# Fitting a minibinder to a DUF3168 protein

A lysine projects from the strands of our target, a DUF3168 domain-containing protein from Armatimonadota, bringing positive charge to a site it shares with leucines, valines and arginines. Facing it is a 72-residue minibinder.

Target sequence: MPVETLAAARWLYNVLTTDSQLAALCGSRVFQYRVPASEAFPVVVFQMQAASLDLRADNRRVASKASYACKAIRKGNDFVSLAPIARRIDALLEMQSGTNQDGVVATCTRDFPLEYLERTDEGDDYAHLGGVYRLLIVGA

Starting binder: MKIQVAILKVEDPIYILRKEDGIYTPIGYKKDADKKPEEFFDYISEFELDEFEFYKLAKVLKADYKFEEVEQ

This is the structural model for those sequences.
């Protein structure tokens, strides 16, 4: 079980769900990977985008880097209404760090923004706006 | 050819990272602090750190570090 990815996910979830400004914008609707079918929008989703990379010696792992997408999603082709949510996400994550029971997020930095329109097979549009963040993690 | 390296001491093992243009890339490690940097094993790694990440990592790990020039 990768303790480092647990540390990252715990930190991300806690930061995104305990912020009052973000809660005012999206009702603390924060999910890892998938949004429940009946969920109201907008929502915030985070998920690991790339496999963890490790600094290792023998069988010992000292640090890991993981890439997480963190984005606001809404129904429809409307990126403008997502902008305040995406800005608040970036303010909460960029150049931030934190410690929890699973480890330390030593750094969190946005590698690049995410902006894309999802179209389902049924023809429905979902706008995605946020960023891909690289996290440097030291597990407990 | 001479390269610049950062030596990051995390009790045991000690990590050796090539330092080039502000990017730190692991190139080896050792369990014996008395060995010279050129005595480390080479390996290929996609794990990279920028300057900020390197110093924050050292701080979180409470690791000493130094910089040397070594022959490769």
């Amino acid at each position: 079980m990768p303790v480092e990815t647990l540390a990252a996910a715990r930190w991300l979830y806690n930061v995104l769900t305990t912020d009052s400004q973000l809660a005012a914008l999206c009702g603390s609707r924060v999910f890892q990977y998938r949004v429940p079918a009946s969920e109201a929008f907008p929502v915030v989703v985070f998920q690991m985008q790339a496999a963890s990379l490790d600094l290792r010696a023998d069988n010992r792992r000292v640090a890991s880097k993981a890439s997480y997408a963190c984005k606001a999603i809404r129904k429809g082709n409307d990126f403008v209404s997502l902008a305040p949510i995406a800005r608040r996400i970036d303010a909460l994550l960029e150049m931030q760090s934190g410690t929890n029971q699973d480890g330390v997020v030593a750094t969190c930095t946005r590698d690049f923004p995410l902006e894309y329109l999802e179209r389902t097979d049924e023809g429905d549009d979902y706008a995605h706006l946020g960023g891909v963040y690289r996290l440097l993690i030291v597990g407990a | 050819m001479k390269i610049q390296v950062a030596i990051l001491k995390v009790e045991d093992p000690i990590y050796i990272l090539r330092k080039e243009d502000g990017i730190y890339t692991p190139i080896g490690y050792k369990k014996d602090a008395d060995k010279k940097p050129e005595e480390f094993f080479d390996y290929i790694s996609e794990f990279e750190l920028d300057e900020f990440e390197f110093y924050k990592l050292a701080k979180v790990l409470k690791a000493d570090y130094k910089f040397e020039e070594v022959e490769q």

All structures and outcomes here are computed rather than measured, with each change judged from its predicted interface. Substitutions are always in the binder, and each mutant is built from and compared with the running best.

## The helix and the strands

Binder E53 forms salt bridges with target K65 and R134, while binder K56 touches target T107 and binder L57 meets target A63 and L136. How would E53F, K56P and L57R change engagement?

Predicted engagement weakens sharply, and no reliable pose emerges. Lost charge pairing, a proline in the helix and an arginine against nonpolar surface could each contribute.

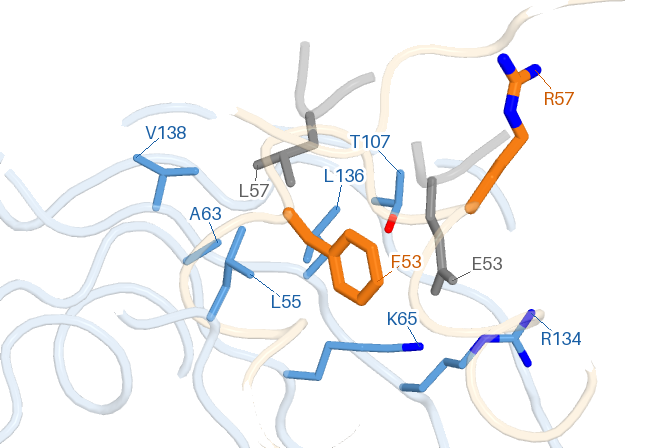
L57R and E53F are overlaid on the earlier pose near target K65, R134 and L136, with old side chains gray, new ones orange and target residues blue. Here and below, any dashes link polar atoms that lie close in one sampled model; the text goes by what most predictions agree on, which may be fewer bonds.

Binder F52 rests against target M95 and T107, Y43 only grazes the target, and I16 has no steady contact. Do I16V, Y43N and F52Y weaken or strengthen the grip?

Neither: the modelled grip is essentially unchanged, although Y52 adds a hydrogen bond to the target's M95 backbone.

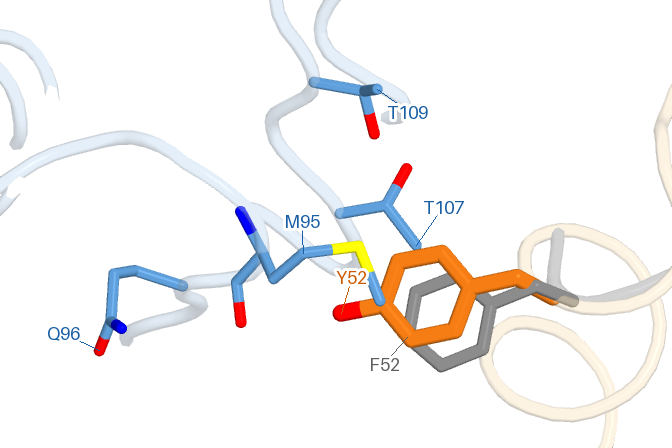
F52Y is shown beside target M95 and T107.

Target D58 makes hydrogen bonds with binder Y29 and a salt bridge with binder K31, while binder I27 has no steady partner. With I27L, Y29K and K31P, should we expect improvement?

No, expect a decline. K29 takes over the salt bridge, but the tyrosine's hydrogen bonds go and P31 loses contact, so charge pairing alone may not suffice here.

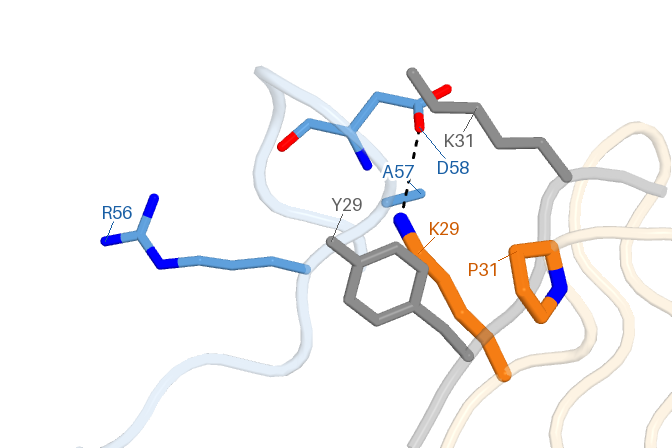
Y29K and K31P are shown near target A57 and D58.

Binder P13 lies against target A57 and R60, and the backbone of binder E48 hydrogen-bonds to target K65. What do P13L and E48S, joined by F52Y beside target M95, do to the complex?

They strengthen it in the prediction, making this mutant the running best. L13 meets target D58 and R60, binder D12 gains a salt bridge to that arginine, S48 keeps the backbone bond, and Y52 bonds to the target's M95 backbone. F52Y brought no gain in different company, so the credit stays with the combination.

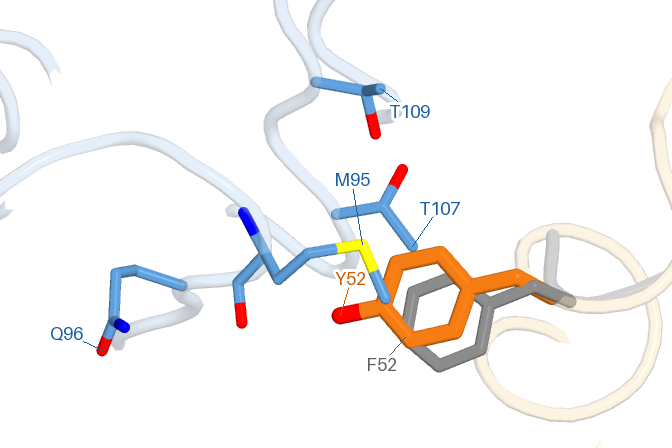
F52Y is shown with target M95, Q96, T107 and T109.

## The helix and the loops

Binder E46 brushes target L53, binder E53 pairs with target K65 and R134, and binder K56 touches target T107. How would E46Y, E53Y and K56W alter engagement?

Computed engagement falls steeply, leaving the binder's placement uncertain. Bulky aromatics may crowd the interface, and tyrosine cannot supply glutamate's charge.

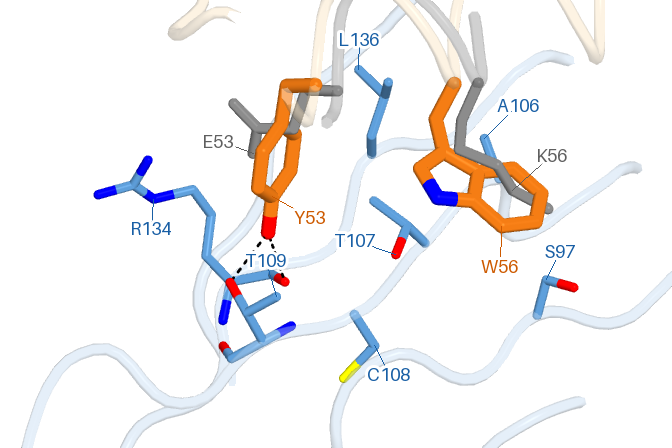
E53Y and K56W are shown near target T107, R134 and L136.

Binder D12 pairs with target R60, binder Y52 bonds to target M95, and binder E53 still holds its salt bridges. Do D12E, Y52L and E53M loosen or tighten the grip?

They loosen the predicted grip greatly, with no dependable pose. Every mutant replacing E53 has fared this way, suggesting that its charge matters, though none changes it alone.

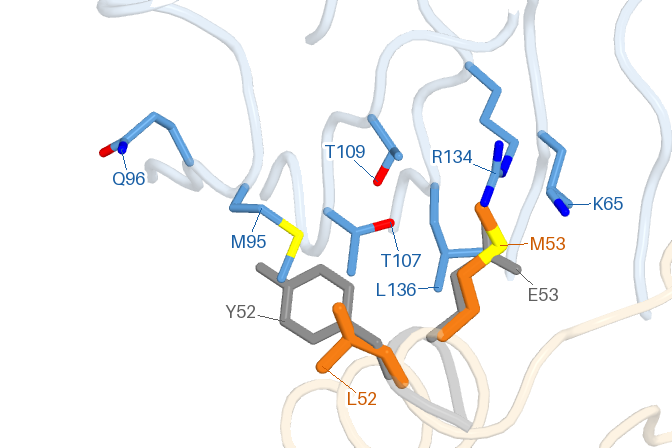
E53M and Y52L are overlaid on the earlier pose near target K65, M95 and R134.

Binder F47 spreads across target L53 to L55, A63 to K65, and L136. Binder L13 touches target D58 and R60, and binder K56 meets target T107. Should L13F, F47A and K56Y improve matters?

No, a decline is predicted. F13 and Y56 both find contacts, but A47 reaches only target L55. Removing the broad ring probably leaves that patch poorly filled.

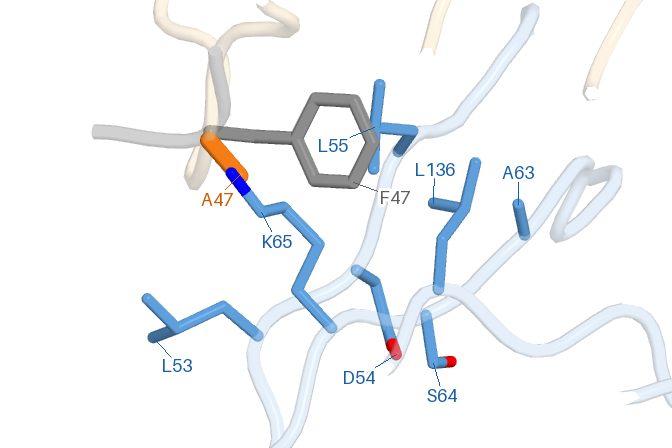
F47A is shown among target L53, L55, A63 and K65.

## The strand face and its neighbours

Binder Y15 covers target A57 and V62, binder L61 meets target V62 and V138, and binder E11 skims target R60. What do E11D, Y15F and L61N do to the complex's strength?

They greatly reduce it in the model. F15 keeps its neighbours and adds target L55, but D11 and N61 make no steady contact, and binder K31 loses its salt bridge. Trading a nonpolar leucine for polar asparagine is a likely cost.

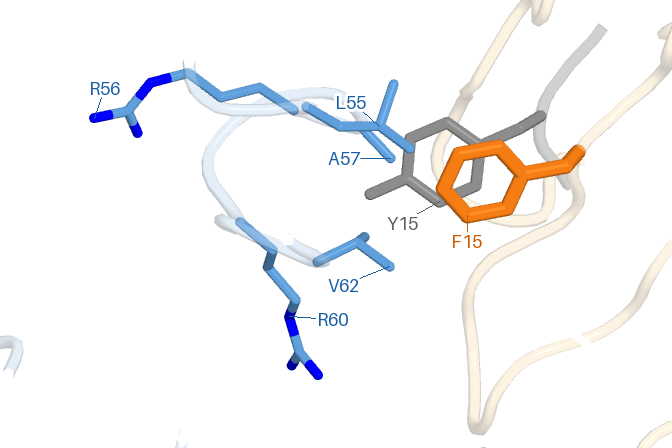
Y15F is shown against target L55, A57 and V62.

With binder E11 and Y15 placed as before, and Y52 bonded to target M95, how would E11L, Y15N and Y52F change engagement?

Predicted engagement is far weaker, and no trustworthy pose is available to explain it. Losing the ring at 15 and the hydroxyl at 52 may both contribute.

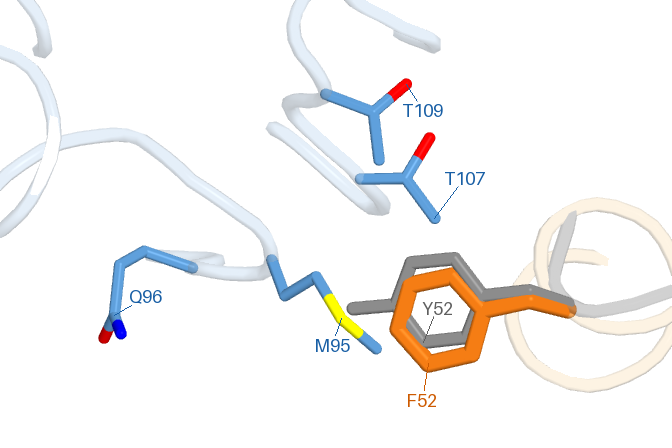
Y52F is shown near target M95 and T107.

Binder L57 sits on target A63 and L136, and binder S48 bonds through its backbone to target K65. Do S48D and L57M, with Y15L over target A57 and V62, weaken or strengthen the hold?

The computed hold stays about the same. D48 keeps the bond, which needs no particular side chain. L15 makes only glancing contact and M57 loses target A63, but new backbone bonds from binder I44 and E46 to target R56 and D54 may compensate.

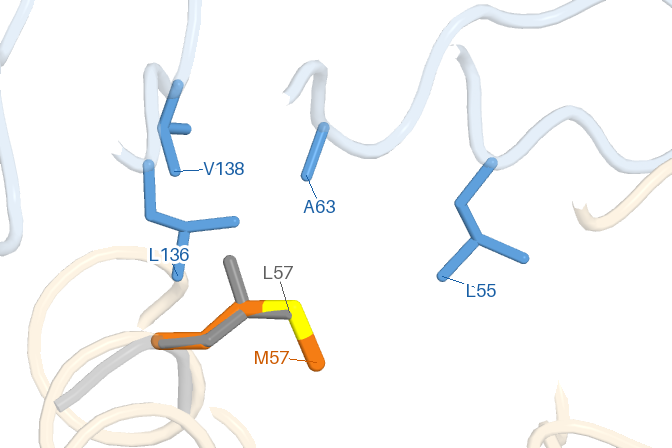
L57M is shown beside target A63 and L136.

Binder D12 pairs with target R60, binder Y29 lies along target A57 and D58, and binder L61 covers target V62 and V138. Can we expect a gain from D12N, Y29F and L61P?

No, expect a large decline, with no convincing pose. Proline may distort the helix, and asparagine cannot keep the salt bridge.

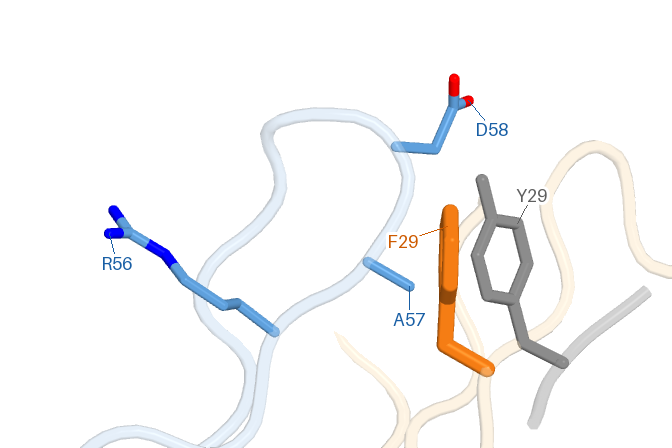
Y29F is overlaid on the earlier pose near target A57 and D58.

Binder D50 forms a salt bridge with target R134. What does D50S do to the complex, alongside Y15S over target A57 and V62 and L57M over target A63 and L136?

The modelled complex weakens. S15 bonds to the target's R56 backbone and M57 adds target L55, but the salt bridges from binder positions 12, 31 and 50 vanish, plausibly outweighing those gains.

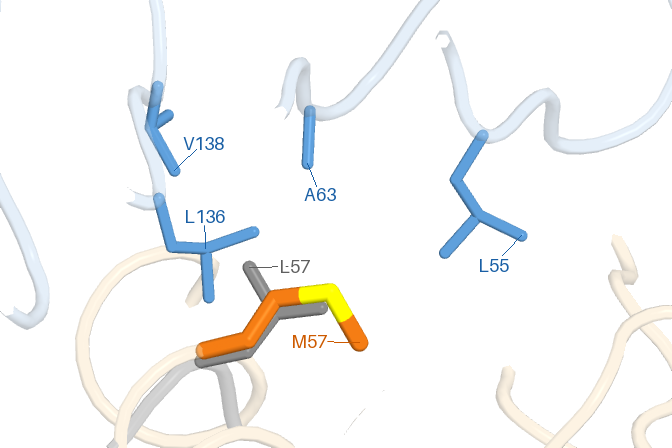
L57M is shown with target L55, A63 and L136.

Binder L49 leans on target L136, binder L13 on target D58 and R60, and binder Y52 on target M95 and T107. How would L13F, L49M and Y52M affect engagement?

They weaken predicted engagement. F13 trades target R60 for A57, M49 scarcely reaches its partner, and M52 keeps its neighbours without the hydrogen bond. Flexible methionines may fit less snugly here.

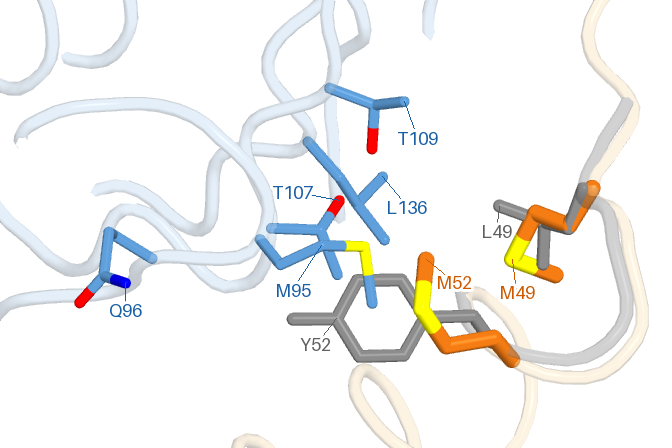
Y52M and L49M are shown near target M95, T107 and L136.

Binder L13, Y15 and Y29 together cover target A57, D58, R60 and V62. Do L13F, Y15F and Y29F loosen or tighten the grip?

Neither, by prediction. F13 touches only target A57, F15 adds target L55 and R56, and F29 keeps its partners. Both tyrosine hydroxyls seem dispensable, which points suspicion toward position 61 in the earlier mutants containing Y15F or Y29F.

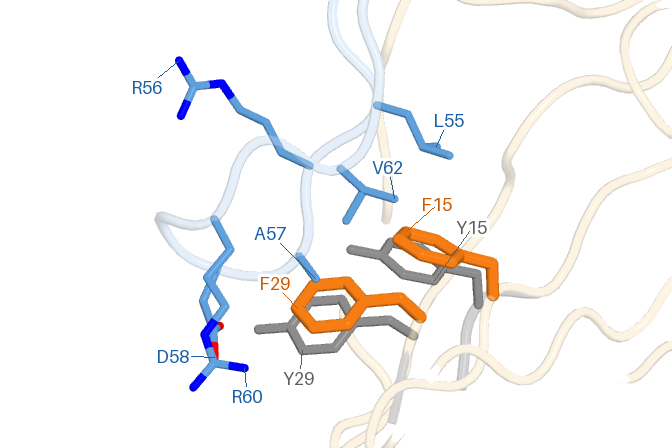
Y15F and Y29F are shown along target L55, R56, A57 and D58.

## The rim of the interface

Binder K36 and I44 are loop residues without steady contacts, while Y15 covers target A57 and V62. If we introduce Y15V, K36T and I44N, should the binder improve?

Yes, improvement is expected, and this mutant becomes the running best. V15 settles against target L55, N44 hydrogen-bonds to the target's R56 backbone, and T36 stays clear. A compact nonpolar group and a new polar bond may suit this strand, but their effects are not separated.

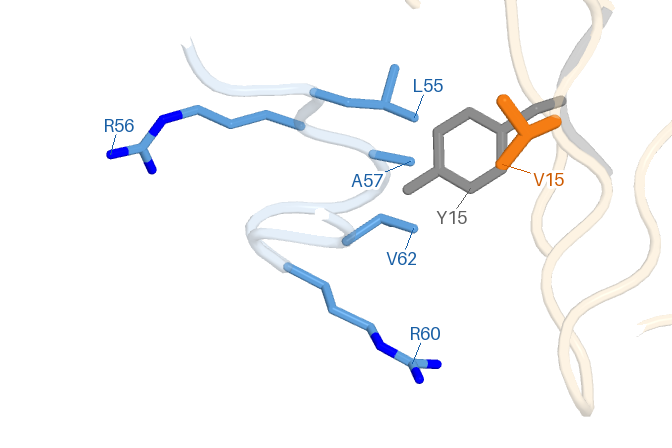
Y15V is shown near target L55, A57 and V62.

Binder K9, L17 and K35 make no lasting contact with the target. What do K9Y, L17F and K35V do to the complex's strength?

Nothing notable is predicted. F17 reaches target L55 while the others stay clear, so an added contact need not mean a better design.

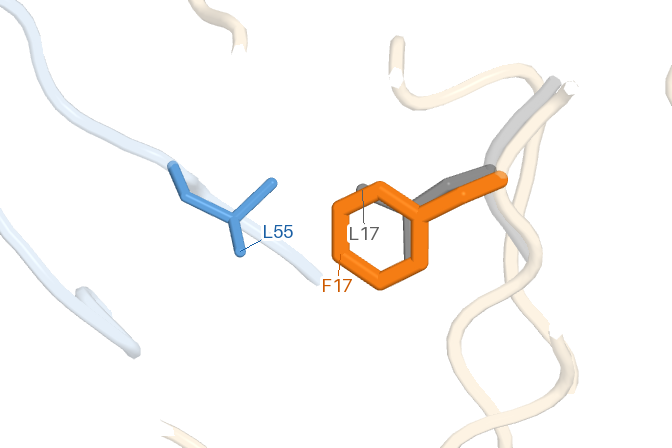
L17F is shown beside target L55.

Binder Y29 lies along target A57 and D58, binder D50 pairs with target R134, and binder K56 touches target T107. How would Y29M, D50E and K56I change engagement?

Computed engagement weakens. M29 and E50 keep their partners, but I56 moves to target A106. Binder Y52 bonds to target T109 instead of the M95 backbone and loses target T107, suggesting a less favorable seating of the helix.

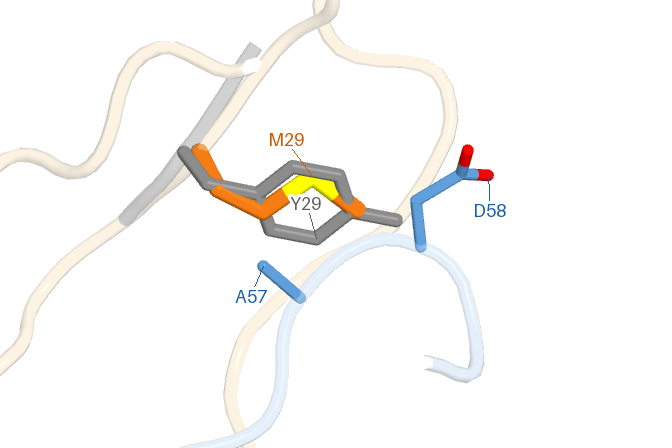
Y29M is shown against target A57 and D58.

## The whole interface

The overall best design carries P13L, Y15V, K36T, I44N, E48S and F52Y. It is predicted to be far better than the start, with a confidently modelled interface.

Final binder: MKIQVAILKVEDLIVILRKEDGIYTPIGYKKDADKTPEEFFDYNSEFSLDEYEFYKLAKVLKADYKFEEVEQ

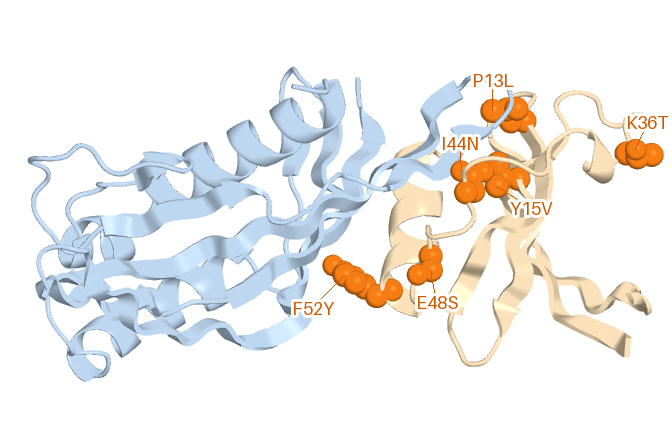
The final complex is shown with the target pale blue, the binder pale orange and side chains that differ from the start as orange spheres.

What does this target want? The predictions favor acidic binder residues facing its basic ones: E53 at target K65 and R134, D50 at target R134, and an acid near target R60, supplied by E11 in the final model. Binder K31 answers target D58 with a positive charge.

They also favor nonpolar cover for the target's strands, from a broad ring at binder position 47 and from L49, L57, V60 and L61. Around these, the best binder has leucine at 13, valine at 15 and an aromatic at 29, with N44 and Y52 hydrogen-bonding to the target's backbone.

Because the substitutions come in groups, single-position lessons remain inferences. With that caution, the predictions argue against removing the charge at binder 50 or 53, shrinking F47, making L61 polar or putting proline in the helix.